The target is a NUDIX domain-containing protein from Bacillota. Its site combines a methionine-rich N-terminal segment and the adjoining helix with a largely acidic surface nearby.

Target sequence: MYMGYIMDLRKVVGHRTLLMPCAGAIIGDGKGNILLQLRKDDNTWATHGGSIEIDERVEDAMIREIKEEIGLRVLEYKLLNIYSGPDNHNIYPNGDEVSCIDIVYYCHRFEGEIVLQEDEVLDVQWFNKDNLPCNIGRNTRRWLDDYFDMLGII

The binder is a helical miniprotein of 89 residues that meets the site mainly through helices 2 and 4.

Starting sequence: HESMVEEVRRQVAEAPEDDPLGLLERLREAARRAEKQGDPSAEAKVLLEARKALRARQKRFKGIPREQRKELRRFADGLEEAAERRRRQ

Structure prediction before any mutation:
């Protein structure tokens, strides 16, 4: 029975800082509207994604996480950017530390009905640049700024 | 069997509240012992009890990072899938 890469590694390294590759996507309509999720753990609005498993393709991790979190099936995607560095360092309440490497896609073609993973996701809503929520995650804001720039939306 | 299901409950009760990895190891070992008994129906019951215990305990683990909570959920799903496979045998 597989326990998970991070859990297995924590048994050996304890709380030491791990490099953690993550994959996710901005889901949008290509016109400036984007779909965000409200995270249960910190009550912030964020994009969708999570850590990459051993031998998993980055794009497959992104697709898997979006299906798991909000039930949507990603059909097409493109790379937006890769984010890393000291601003991606996180310390969790239990003392675990990670330095995330976030590989962020954008996706304008998807299908299915929204089904929330209720353990982690409280809500999902559409927003645009002019009505972004105040309680948006710092990294999500940065990624959205880059996304709107790419689309030519000021 | 009922005695193996009671063993799962005892392992959960003995596991520290702040040690999700220790709980997973105990549940994994219980599943392995049930498999060695060679009774798929009894093994399925052990696997389902382990899943139930993990899900109940998961709600009470404080401070678990999001990605570890996702790993715990995937492990629980794997227990259910394994139990279903055993019931078809």
């Amino acid at each position: 029975m597989y326990m998970g890469y991070i859990m297995d590694l924590r048994k050996v390294v304890g709380h030491r800082t791990l490099l953690m590759p993550c994959a996710g996507a901005i889901i949008g309509d290509g016109k400036g509207n984007i779909l965000l999720q409200l995270r249960k753990d910190d009550n912030t609005w964020a994009t969708h994604g999570g850590s990459i498993e051993i031998d998993e393709r980055v794009e497959d991790a992104m697709i898997r996480e979006i299906k798991e979190e909000i039930g949507l099936r990603v059909l097409e995607y493109k790379l937006l950017n890769i984010y890393s560095g000291p601003d991606n360092h996180n310390i969790y309440p239990n003392g675990d530390e990670v330095s995330c490497i976030d590989i962020v896609y954008y996706c304008h073609r998807f299908e299915g009905e929204i089904v929330l993973q209720e353990d982690e996701v409280l809500d999902v809503q559409w927003f645009n640049k002019d009505n972004l929520p105040c309680n948006i995650g710092r990294n999500t804001r940065r990624w959205l700024d880059d996304y709107f720039d790419m689309l030519g939306i000021i | 069997h009922e005695s193996m299901v009671e063993e799962v409950r005892r392992q959960v009760a003995e596991a520290p509240e702040d040690d999700p990895l220790g709980l997973l190891e105990r549940l994994r070992e219980a599943a392995r012992r049930a498999e060695k008994q060679g009774d798929p129906s009894a093994e399925a019951k052990v696997l389902l009890e382990a899943r139930k215990a993990l899900r109940a305990r998961q709600k009470r683990f404080k401070g678990i990072p999001r990605e570890q909570r996702k790993e715990l959920r995937r492990f629980a799903d794997g227990l259910e899938e394994a139990a279903e496979r055993r019931r078809r045998q």

All structures and effects here come from computational prediction, and none is measured.

The first step is L24Y, in helix 2, where the leucine rests against target Met3 and Met7. Predicted binding rises, and this design becomes the incumbent. Tyr24 keeps the Met7 contact and hydrogen-bonds to target Asp8 and the Gly4 backbone, while binder Arg28 gains a salt bridge to Asp8. The added polar links probably explain the gain.

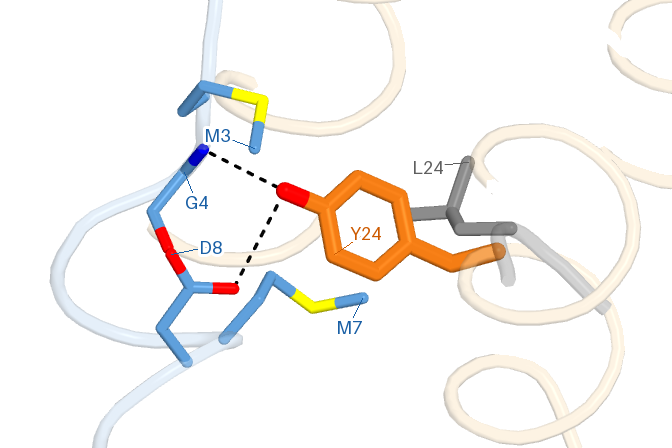
L24Y, with the old side chain gray, the new one orange, and target Met3, Gly4, Met7 and Asp8 blue. Throughout, dashed lines are the polar contacts of just the one model drawn; a bond that most other predictions lack is treated as absent in the text.

Next is L21I, at a helix 2 leucine touching target Met7 and Arg10. The computed effect is null, and the incumbent stays. Isoleucine keeps both contacts and reaches target Lys11, so the two aliphatic shapes seem interchangeable.

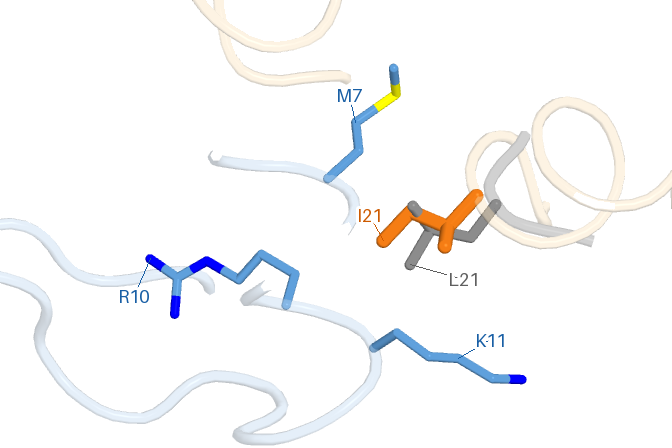
L21I beside target Met7, Arg10 and Lys11.

R74L replaces a helix 4 arginine that lies against target Tyr2 and forms salt bridges with Glu53, Glu65 and Glu68. The change badly hurts modelled binding. Leucine retains only the Tyr2 contact, which suggests that pairing with the acidic cluster is this position's main job.

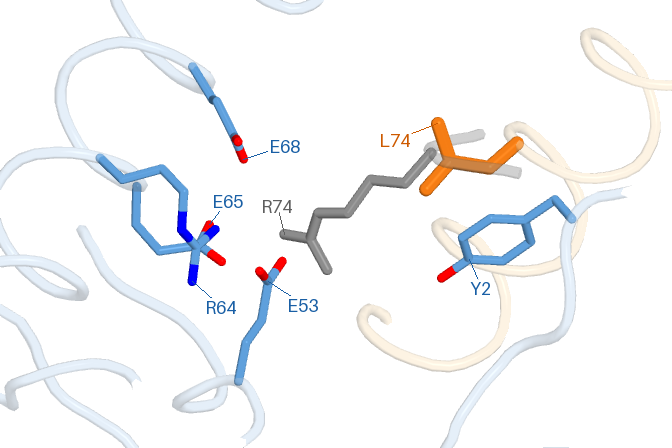
R74L with target Tyr2, Glu53, Arg64, Glu65 and Glu68.

L21E puts an acid where leucine meets target Met7 and Arg10. Binding drops, per the model. Glutamate touches only Met7 and forms no salt bridge with the basic residues nearby, so it apparently gives up nonpolar packing for nothing in return.

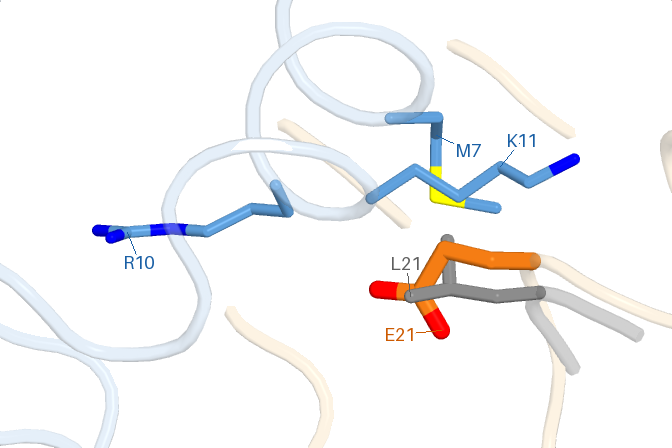
L21E near target Met7, Arg10 and Lys11.

R28A+E67D+A82L alters helices 2 and 4. Binder Arg28 touches target Met3 and pairs with Asp8; binder Glu67 lies on target Met20, Gly50 and Ser51, hydrogen-bonding to the serine; binder Ala82 grazes target Met1. The predicted effect is unfavorable. Ala28 has no stable contact, the shorter Asp67 touches Ser51 without hydrogen bonds, and Leu82 still only grazes Met1. Losses at either 28 or 67 could be responsible.

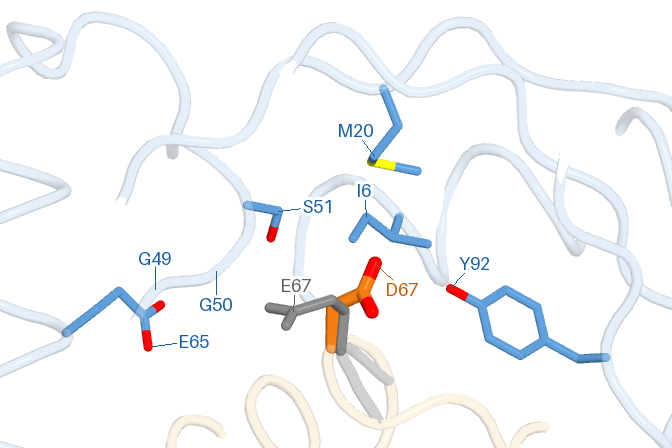
E67D with target Met20, Gly50, Ser51 and their neighbors.

L72F enlarges a helix 4 side chain that sits against target Met7. This hurts predicted binding. Phenylalanine still touches Met7, but binder Gln68 no longer does. The ring may crowd its neighbor, though the contacts give no clear explanation.

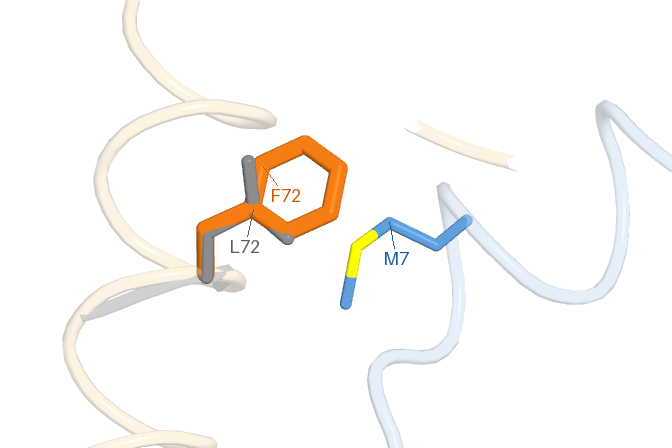
L72F against target Met7.

Y24L+R74Y+F75Y changes the tyrosine bonded to target Gly4 and Asp8, the arginine facing the acidic cluster, and a phenylalanine resting on target Met1 and Tyr2. Modelled binding drops. Leu24 touches only target Met3, Tyr74 trades salt bridges for hydrogen bonds to target Arg64 and Glu68, and Tyr75 keeps the old packing. Earlier steps point toward positions 24 and 74, but this one cannot separate the changes.

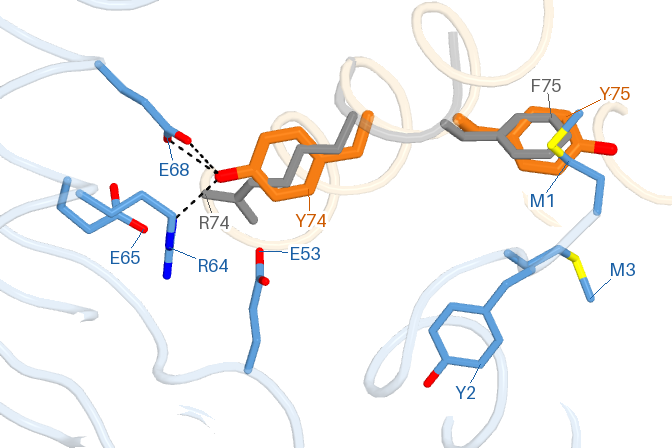
R74Y+F75Y with target Met1, Tyr2, Glu53, Arg64, Glu65 and Glu68.

E71H replaces a helix 4 glutamate that nestles against the target's N-terminal segment and hydrogen-bonds to the backbone of Tyr5, Ile6 and Met7. The computed effect is strongly unfavorable. Histidine loses those bonds and bonds to the target's Gly4 backbone instead. The carboxylate likely caps the exposed amides at the start of the target helix, which histidine cannot do as well.

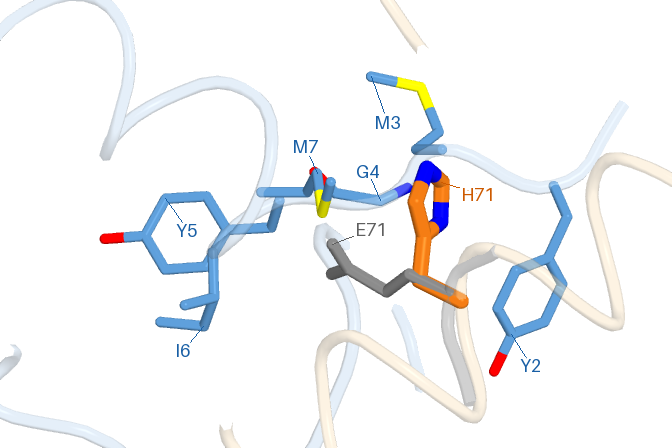
E71H beside the target stretch from Tyr2 to Met7.

E25M replaces a helix 2 glutamate that touches target Lys11 and forms a salt bridge with it. The change helps predicted binding and joins L24Y in the incumbent. Methionine keeps the contact without the charge pair. It may suit the lysine's aliphatic stem, and exposed salt bridges are often worth little, but no new contact explains the gain.

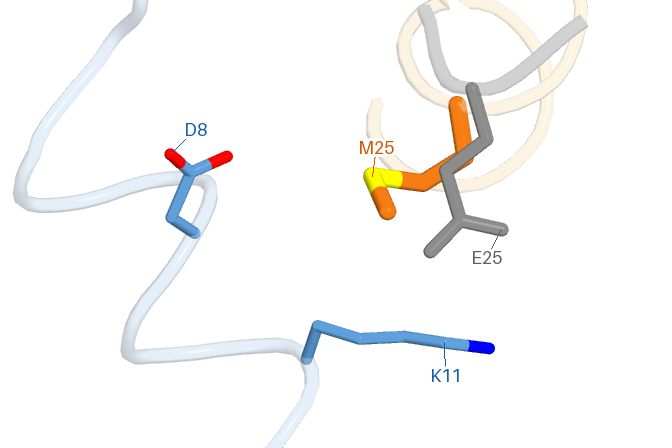
E25M with target Asp8 and Lys11.

R73L acts on a helix 4 arginine that pairs with target Glu68 and touches Gln117. Binding holds steady, per the model, and the change is not kept. Leucine settles against target Asp119 and Glu120, perhaps offsetting the lost salt bridge.

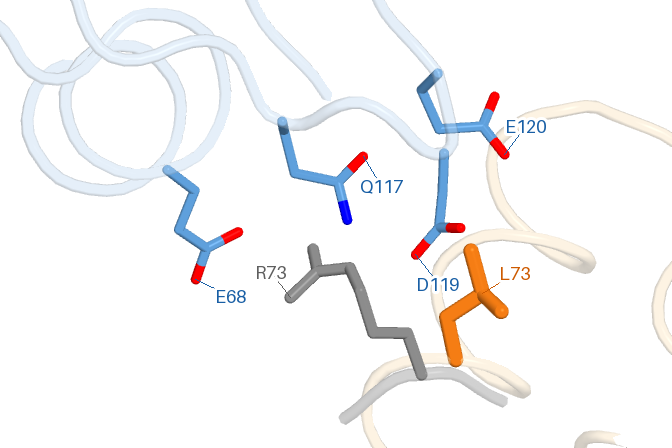
R73L with target Glu68, Gln117, Asp119 and Glu120.

In L21I+V46A+G63N, the leucine touches target Met7, Arg10 and Lys11, the helix 3 valine has no lasting target contact, and the loop glycine brushes target Pro93 and Asn94. The predicted effect is favorable, and all three changes enter the incumbent. Ile21 keeps the same partners, Ala46 stays out of contact, and Asn63 rests more fully on Pro93 and Asn94. That loop contact is a plausible cause, since L21I alone was neutral earlier, but neither G63N nor V46A is isolated.

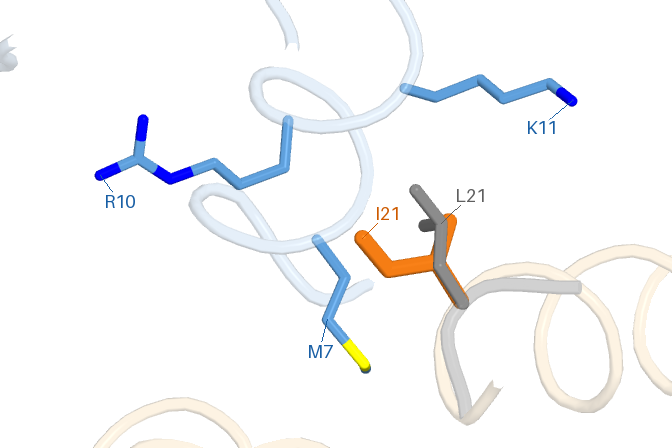
L21I against target Met7, Arg10 and Lys11.

Q68V replaces a helix 4 glutamine that touches target Ile6 and Met7 and hydrogen-bonds to Asp96. It neither helps nor hurts modelled binding, so the incumbent stands. Valine retains only Met7, suggesting that the hydrogen bond contributes little.

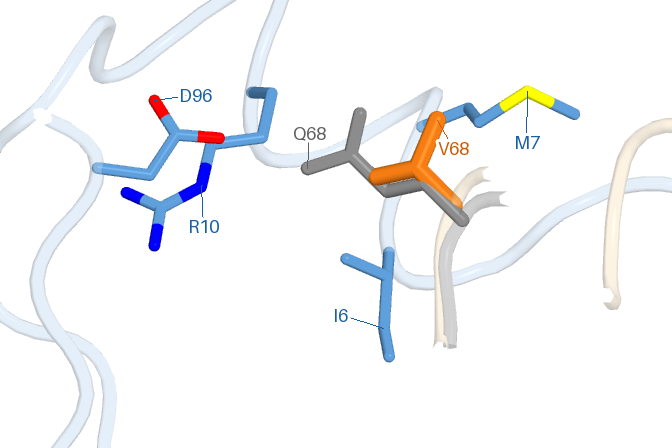
Q68V with target Ile6, Met7, Arg10 and Asp96.

R28M+R66K+R69G changes three binder arginines. Arg28 meets target Met3 and Asp8; Arg66 pairs with target Asp41 and Glu69 and hydrogen-bonds to Gln37 and the Glu120 backbone; Arg69 leans on target Glu120. Predicted binding drops sharply. Met28 scarcely reaches Asp8, Lys66 exchanges its network for a bond to the target's Gly49 backbone, and Gly69 loses contact. The lost salt bridges probably matter, and glycine may loosen helix 4, but the shares are unknown.

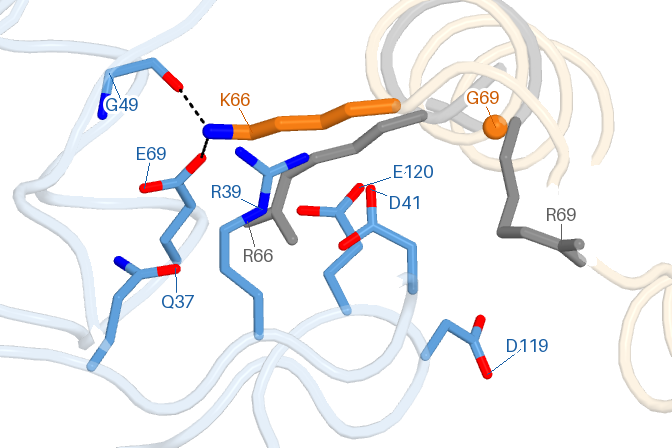
R66K+R69G with target Gln37, Arg39, Asp41, Gly49, Glu69 and Glu120.

E71L puts leucine in place of the glutamate bonded to the backbone of target Tyr5, Ile6 and Met7. The computed effect is strongly unfavorable. Leucine touches target Gly4 and Met7, but its side chain cannot accept hydrogen bonds. As with histidine, loss of the helix cap is the likely cause.

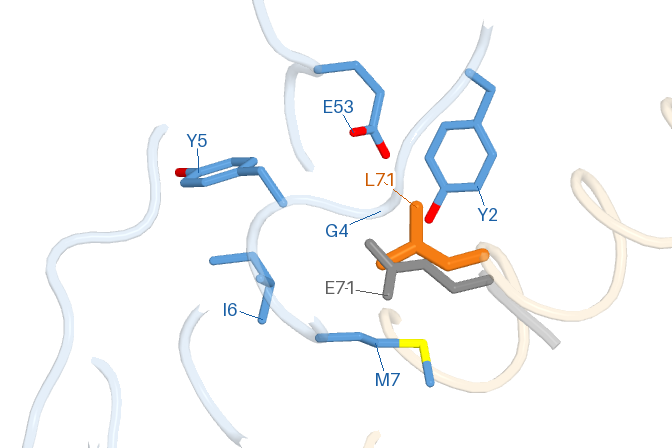
E71L with target Tyr2, Gly4, Tyr5, Ile6 and Met7.

K70S shortens a helix 4 lysine that pairs with target Glu65 and Glu69, bonds to the Gly49 backbone and touches Glu120. This hurts predicted binding. Serine only skims Glu65, and seems to lack both the reach and the charge for this acidic pocket.

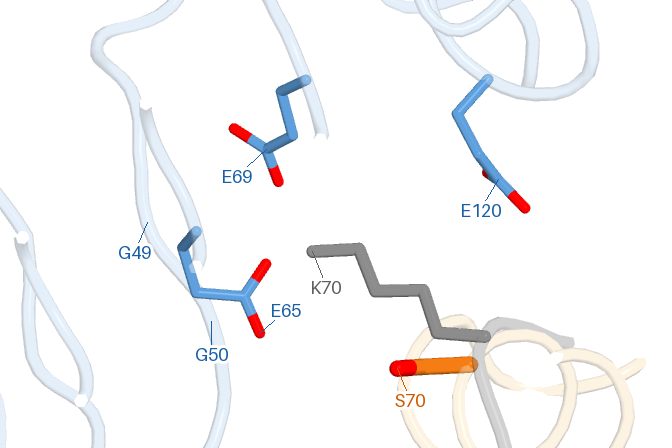
K70S with target Gly49, Glu65, Glu69 and Glu120.

R69S changes the neighboring arginine, which leans on target Glu120. Modelled binding holds steady, and the incumbent is unchanged. Serine makes only glancing contact with target Asp119 and Glu120, so the long side chain appears dispensable.

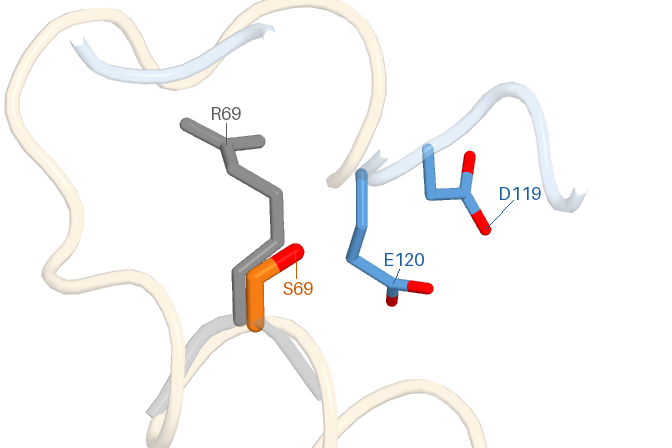
R69S near target Asp119 and Glu120.

The best design overall carries L21I+L24Y+E25M+V46A+G63N. Its predicted binding is far better than that of the start, and its interface is modelled with confidence.

Final sequence: HESMVEEVRRQVAEAPEDDPIGLYMRLREAARRAEKQGDPSAEAKALLEARKALRARQKRFKNIPREQRKELRRFADGLEEAAERRRRQ

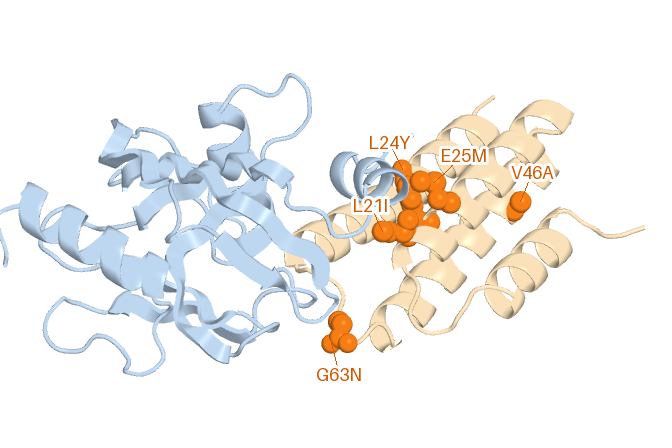
The final complex, with the target pale blue, the binder pale orange, and side chains that differ from the start as orange spheres.

The predictions favor a binder whose helix 4 offers a glutamate at 71 to cap the target's N-terminal helix, and long cationic side chains at 70 and 74 to meet its glutamates. Binder Arg28, Arg66 and Glu67 also look worth keeping, though that evidence comes from combined changes. On helix 2, they favor a tyrosine at 24 that both packs and hydrogen-bonds, methionine at 25, and leucine or isoleucine at 21. Asparagine at 63 may help, while 68, 69 and 73 each tolerate a smaller side chain. They argue most strongly against histidine or leucine at 71 and leucine at 74, and also against serine at 70, an acid at 21 and phenylalanine at 72.